# Fitting a minibinder to a YhgA-like domain

The surface considered here belongs to a putative transposase from Cyanophyceae, a YhgA-like domain-containing protein. It is formed mainly by helical residues near the start of the chain, with contributions from strands and loops.

Target sequence: MVLIINSLNTVMYDNICKFLAENFSDDLATWLLGKPITLTKMEPKEFFVEPIRPDAVILLQSDKLILHVEFQTLPEEEIPFRVTDYRLRGYRLHPDKPMYQVVIYLKKVTSKKDLKLVKQTKFTLENTVHRFNVIRL

Starting minibinder, 76 residues: NEEEENEGMTMAELEARLERLKAKLDSVLDRMAAVEENPGAPGAVEKMEALVEEFIQTLKRIIRVEIRMRRIKAAQ

Backbone model:
Amino acid sequence: MVLIINSLNTVMYDNICKFLAENFSDDLATWLLGKPITLTKMEPKEFFVEPIRPDAVILLQSDKLILHVEFQTLPEEEIPFRVTDYRLRGYRLHPDKPMYQVVIYLKKVTSKKDLKLVKQTKFTLENTVHRFNVIRL
Amino acid sequence: NEEEENEGMTMAELEARLERLKAKLDSVLDRMAAVEENPGAPGAVEKMEALVEEFIQTLKRIIRVEIRMRRIKAAQ
Repeated sequence: MVLIINSLNTVMYDNICKFLAENFSDDLATWLLGKPITLTKMEPKEFFVEPIRPDAVILLQSDKLILHVEFQTLPEEEIPFRVTDYRLRGYRLHPDKPMYQVVIYLKKVTSKKDLKLVKQTKFTLENTVHRFNVIRL
Repeated sequence: NEEEENEGMTMAELEARLERLKAKLDSVLDRMAAVEENPGAPGAVEKMEALVEEFIQTLKRIIRVEIRMRRIKAAQ
């Protein structure tokens, strides 16, 4: 497989991981969901709200569920918010479908700030808590 | 196929393979970052293309080892 590299930056990692997830989805589903589920790509525009990072977001679905995956080389403080926002968008579009959300950190982190960030598994507001899964490779 | 590569391996063997694959992934990511520091250097595009392929194959292999390990745990 050959990818044309237009920029050697963090956008490159997002594009590679999205391509892999969309073309390796059978094993991805088995790994993340525990069983072989046929998944197909969702376009972020289907959520009827201006997408956050539409080129980087990975959304897959079956008749029964939605899978949202975030591949990251470095943690970001905004990840819990972004995950929660997409959970609400998924609910708006398919209120009866469960949505499974996983953040996958591809690279070991070393700083105390980053170590704290990669351990976050929830987003908290005054009257709201949203939980999501984290895998650290 | 790559799923067959893991067939018949013990949990201890799979854990060792996973550790080696994770170390390889970390190395590939470091080398990709190094190429990004000098994107105009001769051969940077070709080197990055090879590293991208290595990244993809390493991540696929990690996923398949993880799947096999979970199947073994589920059978215990």

All structures and effects on binding described here are computed by a structure prediction model, and none is measured at the bench. Each mutant is compared with the reference, the best design so far. Edits are always in the binder, which initially has no reliable placement on the target.

## Arginine in place of Glu36

Glu36, in helix 2, has no assignable partner in the starting design. Reversing its charge leaves binding about as likely, by the model. The placement remains uncertain, and the edit is dropped.

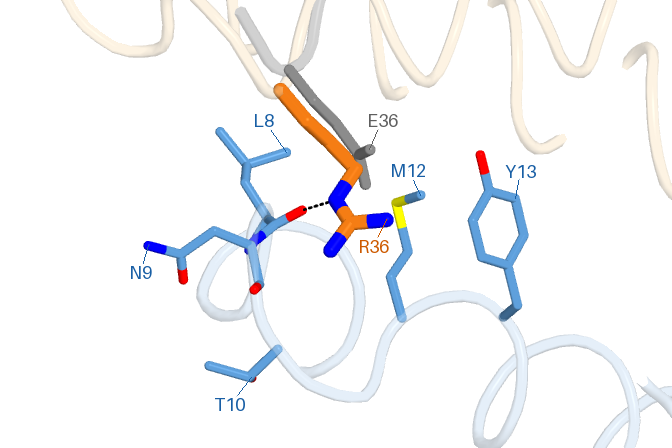
Arginine (orange) in place of Glu36 (gray), with target Leu8, Met12 and Tyr13 (blue). The close-ups each come from a single predicted structure, whose polar contacts are dashed; only those that persist from model to model count as bonds in the text.

## Glutamate in place of Asp30, methionine in place of Ala33, leucine in place of Lys60

Asp30 and Ala33 lie in helix 2 and Lys60 in helix 3, all without known contacts. Predicted binding hardly changes. The binder still finds no definite position, so the starting design stays.

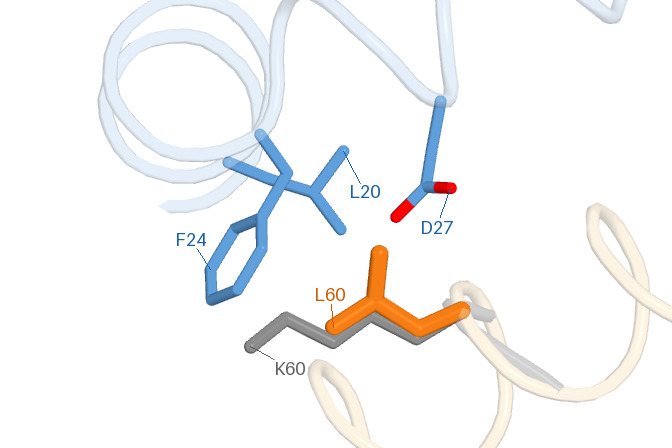
Leucine in place of Lys60, with target Leu20, Phe24 and Asp27.

## Leucine in place of Ile56, glutamate in place of Arg64

Neither helix 3 residue has established partners. By the model, this mutant is more likely to bind, and it becomes the reference. Leu56 rests against target Ile16 and Phe19, while Glu64 lies near the similarly negative target Asp27. Hydrophobic packing may outweigh that repulsion, though neither edit is tested alone.

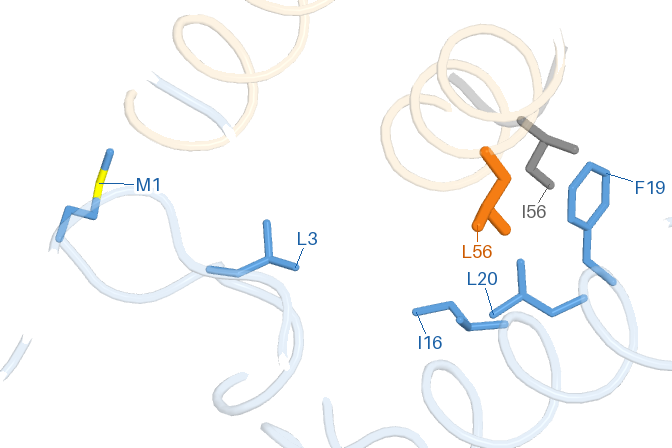
Leucine in place of Ile56, with target Ile16, Phe19 and Leu20.

## Phenylalanine in place of Ile63

Ile63, in helix 3, contacts target Phe24 and Trp31. The model finds the mutant less likely to bind. Its placement becomes uncertain, perhaps because the ring is too large to fit beside those aromatics.

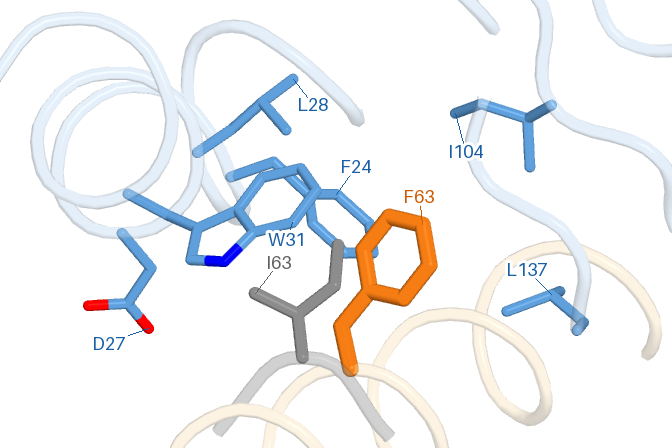
Phenylalanine in place of Ile63, with target Phe24 and Trp31.

## Phenylalanine in place of Glu66

One turn along, Glu66 hydrogen-bonds to target Trp31. The predicted chance of binding is much the same, and glutamate stays. Phe66 lies against target Trp31 and Leu137, and binder Arg70 gains a hydrogen bond to the target's Thr30 backbone, possibly offsetting the lost bond.

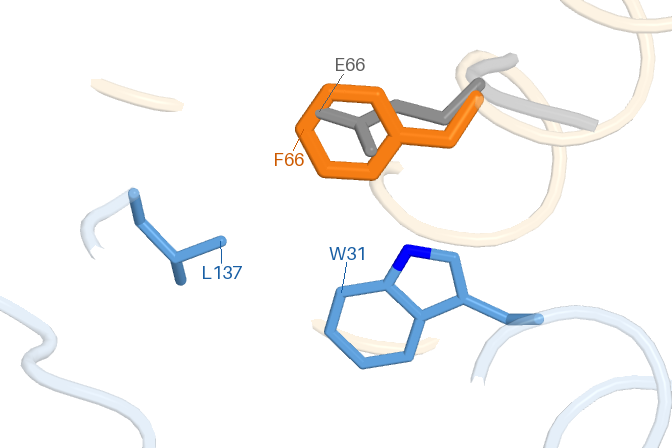
Phenylalanine in place of Glu66, with target Trp31 and Leu137.

## Leucine in place of Ile63, glutamine in place of Glu66

Both original residues meet target Trp31, and Ile63 also touches target Phe24. Binding becomes less likely in the model. No dependable arrangement emerges, and either the shifted branching or the lost charge could be responsible.

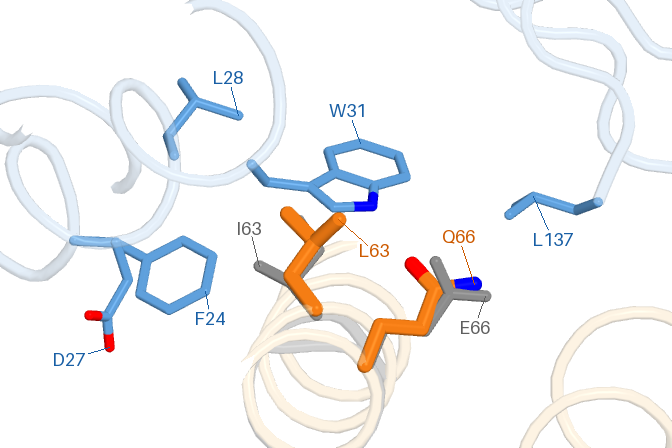
Leu63 and Gln66 overlaid on the earlier pose, with target Phe24 and Trp31.

## Valine in place of Ile63, leucine in place of Ile67

Ile63 touches target Phe24 and Trp31; Ile67, a turn away, touches target Asp27, Thr30 and Trp31. Together the edits make binding more likely, by the model, and both are carried forward. Leu67 keeps the same partners, while Val63 adds target Asp27. The reshaped pair may let the helix sit more snugly.

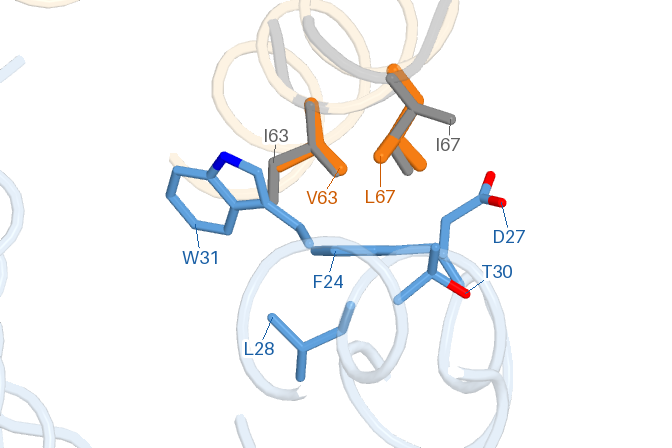
The new Val63 and Leu67, with target Phe24, Asp27, Thr30 and Trp31.

## Glutamate in place of Gln57, proline in place of Lys60, glutamine in place of Arg70

Along helix 3, Gln57 touches target Phe19, and Lys60 touches target Phe19 and Phe24. Arg70 lies against target Trp31 and hydrogen-bonds to its backbone. The modelled likelihood of binding falls sharply, and no clear placement survives. Proline probably disrupts the helix, although the other edits may contribute.

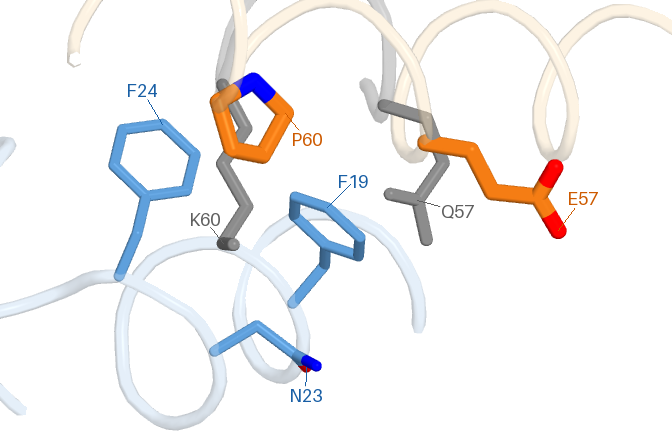
Pro60 and Glu57 overlaid on the earlier pose, with target Phe19 and Phe24.

## Tyrosine in place of Leu59

Leu59 reaches from helix 3 to Phe71 on a target strand. With tyrosine, the binder is far less likely to bind, by the model, and cannot be placed reliably. A plausible cause is the cost of burying a hydroxyl among nonpolar side chains.

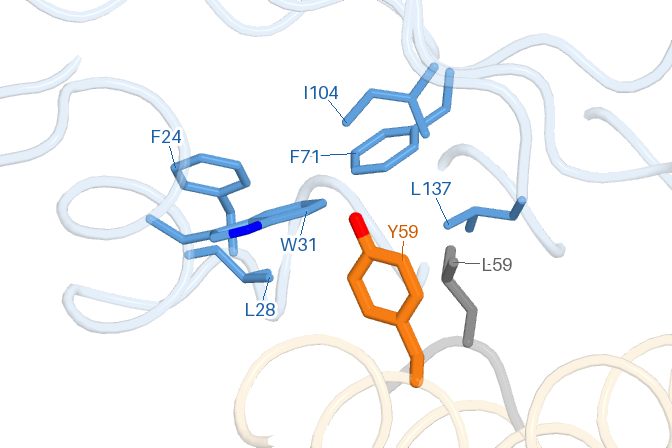
Tyrosine in place of Leu59, with target Trp31, Phe71 and Ile104.

## Glutamine in place of Glu36, alanine in place of Lys60, isoleucine in place of Val63

Glu36 now contacts target Ile4, Lys60 target Phe19 and Phe24, and Val63 target Phe24, Asp27 and Trp31. The model rates binding much less likely and leaves the arrangement unresolved. Alanine cannot cover aromatic rings as lysine's long hydrocarbon stem does, which may explain part of the loss.

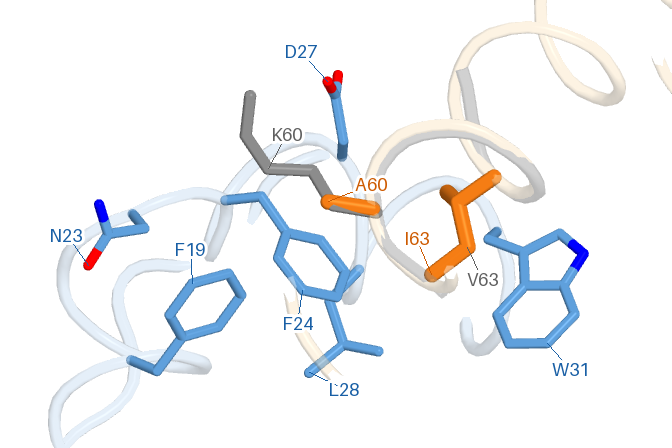
Ile63 and Ala60 overlaid on the earlier pose, with target Phe19, Phe24 and Trp31.

## Tyrosine in place of Asp30, alanine in place of Val63

Asp30 forms a salt bridge with target Lys107, while Val63 meets target Phe24, Asp27 and Trp31. This mutant is predicted to be far less likely to bind. It has no settled position, plausibly because a charge pair and nonpolar packing are removed together.

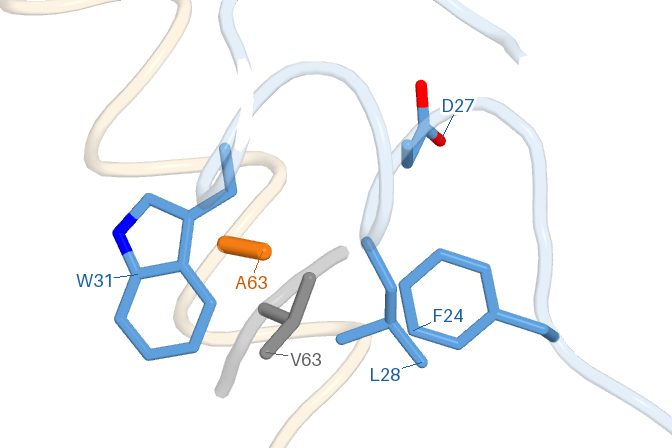
Alanine in place of Val63, with target Phe24, Asp27 and Trp31.

## Glycine in place of Ala33, valine in place of Ile62

Ala33 has no lasting target contact, and Ile62, in helix 3, only grazes target Leu137. Modelled binding becomes much less likely, with no trustworthy placement. The contacts do not explain this; the binder's own fold may be loosened.

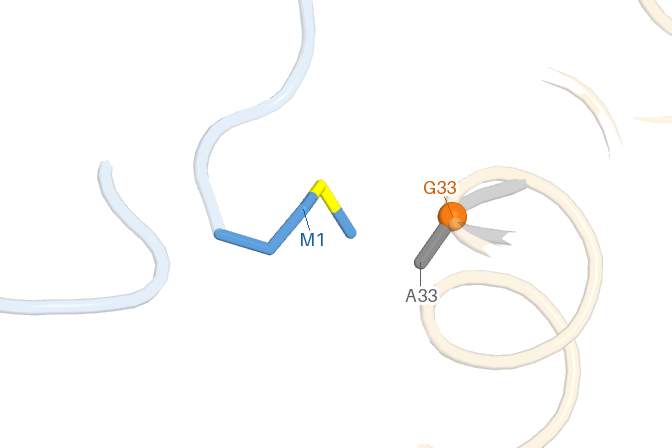
Glycine in place of Ala33, overlaid on the earlier pose, with target Met1.

## Tryptophan in place of Glu64

Glu64 holds its negative charge near target Asp27. The mutant is more likely to bind, by the model, and takes over as the reference. Trp64 both rests against that aspartate and hydrogen-bonds to it, apparently turning a repulsion into an attraction.

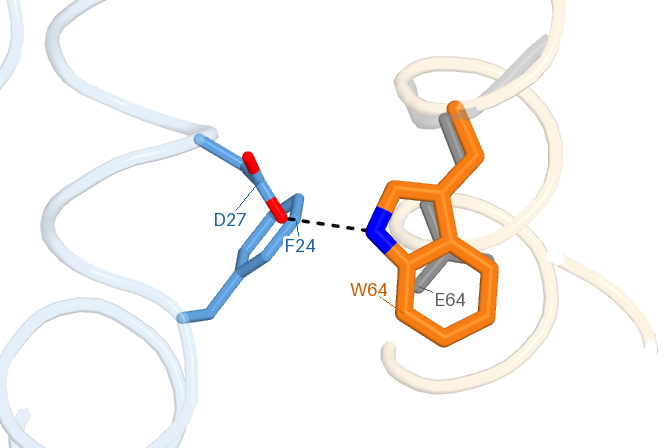
Tryptophan in place of Glu64, with target Phe24 and Asp27.

## Alanine in place of Lys60, glutamine in place of Arg68

Lys60 covers target Phe19 and Phe24, whereas Arg68, on the same helix, has no consistent target partner. The predicted chance of binding drops steeply, and the placement is lost. This second loss with Ala60 suggests that lysine's packing matters, without isolating it.

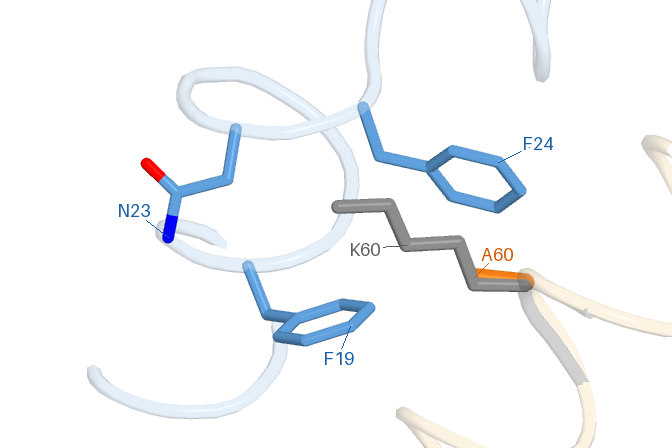
Alanine in place of Lys60, overlaid on the earlier pose, with target Phe19 and Phe24.

## Isoleucine in place of Leu59, phenylalanine in place of Glu66

Leu59 now touches target Trp31 and Phe71, and Glu66 hydrogen-bonds to that tryptophan. The model judges binding far less likely. Ile59 keeps only target Phe71, and Phe66 meets target Trp31 and Leu137. Binder Val52 and Arg70 lose their packing against target Ile16 and Trp31, respectively. Since Phe66 is neutral in an earlier reference, isoleucine's shape is the likelier cause.

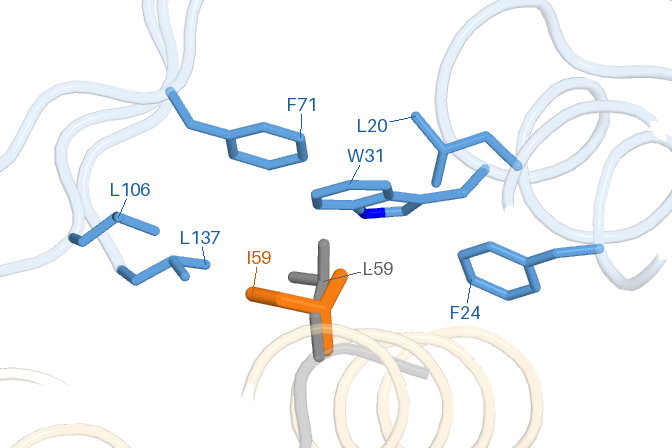
Isoleucine in place of Leu59, with target Trp31 and Phe71.

## Isoleucine in place of Arg70

Arg70 lies along target Trp31 and hydrogen-bonds to its backbone. This single edit makes binding much less likely in the model. Ile70 finds no steady partner, binder Val52 loses target Met12, and binder Leu59 loses target Trp31. Arginine's reach and hydrogen bonding seem to hold the helix in position.

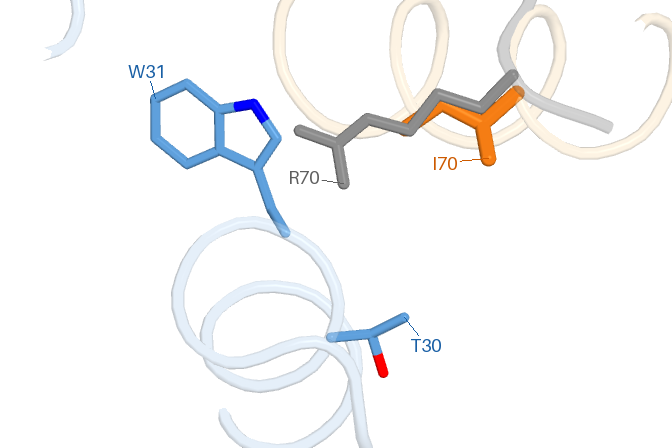
Isoleucine in place of Arg70, with target Thr30 and Trp31.

## Isoleucine in place of Leu25, valine in place of Glu36

In helix 2, Leu25 brushes target Leu106 and Leu137, and Glu36 skims the target's N-terminus. By the model, the mutant is far less likely to bind. Ile25 settles against target Leu106, and Val36 grazes target Ile5 and Leu8. Binder Val52 and Gln57 lose target Ile16 and Phe19, respectively, which may outweigh binder Glu3 moving away from the like-charged target Asp27.

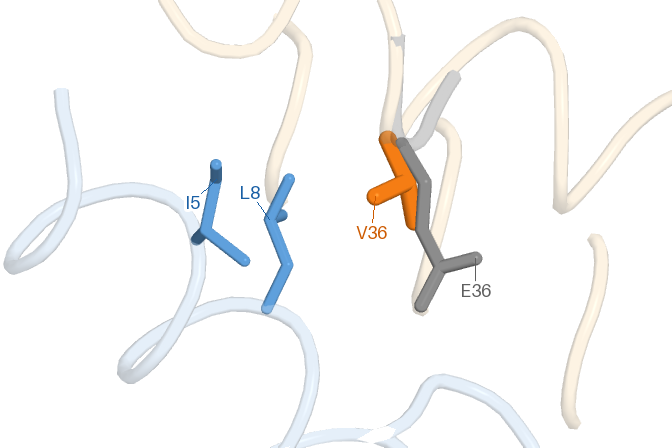
Valine in place of Glu36, the old binder overlaid on the new pose, with target Ile5 and Leu8.

## Arginine in place of Leu56, isoleucine in place of Lys60, phenylalanine in place of Arg70

Leu56 contacts target Ile16 and Phe19, Lys60 target Phe19 and Phe24, and Arg70 target Trp31. Binding is predicted to be much less likely, and the binder's position becomes indeterminate. A charge on a nonpolar patch and the missing backbone hydrogen bond are both plausible causes.

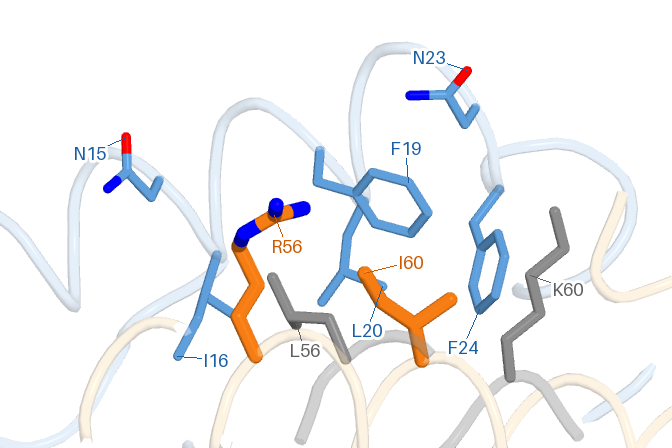
The new Ile60 and Arg56, with target Ile16, Phe19 and Phe24.

## Arginine in place of Glu36, phenylalanine in place of Leu59, arginine in place of Trp64

Glu36 skims the target's N-terminus, Leu59 touches target Trp31 and Phe71, and Trp64 hydrogen-bonds to target Asp27. The model finds this mutant more likely to bind, and all three edits are kept.

Arg36 and Arg64 form salt bridges with target Asp55 and Asp27, respectively. Phe59 nestles among target Phe24, Leu28, Trp31, Phe71 and Ile104. Binder Leu25 gains packing against target Leu106, while binder Val63 loses target Asp27. Complementary charges and a ring without tyrosine's hydroxyl probably suit this surface, but their contributions cannot be separated.

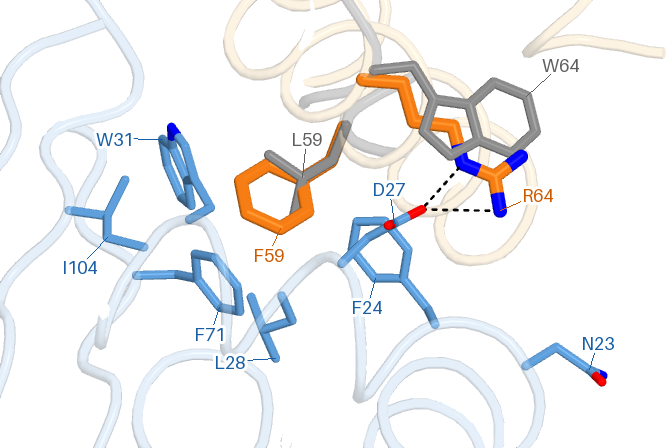
The new Phe59 and Arg64, with target Phe24, Asp27, Trp31 and Phe71.

## What this surface asks of a binder

That last mutant is the best overall, far more likely to bind than the start, by the model. It carries Arg36, Leu56, Phe59, Val63 and Leu67, with the original Arg64 restored.

Final sequence: NEEEENEGMTMAELEARLERLKAKLDSVLDRMAAVRENPGAPGAVEKMEALVEEFLQTFKRIVRVELRMRRIKAAQ

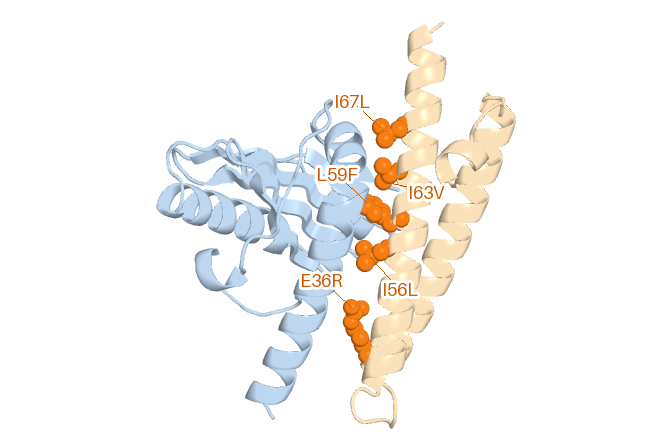
The final complex, target pale blue and binder pale orange, with side chains that differ from the start as orange spheres.

The predictions favor a closely fitted nonpolar face on binder helix 3: leucine at 56 against target Ile16 and Phe19, phenylalanine at 59 reaching target Phe71 and Ile104, and compact valine at 63 with leucine at 67 beside target Trp31. They also favor long side chains alongside, with Lys60 covering target Phe19 and Phe24 and Arg70 bonding to the target's Trp31 backbone. Around this core, binder Asp30, Arg36 and Arg64 complement target Lys107, Asp55 and Asp27.

The predictions disfavor tyrosine at 59, phenylalanine at 63, isoleucine at 70 and an acid at 64. Combined edits argue, less directly, against isoleucine at 59, alanine at 60 or 63, a charge at 56, and proline or glycine within the helices.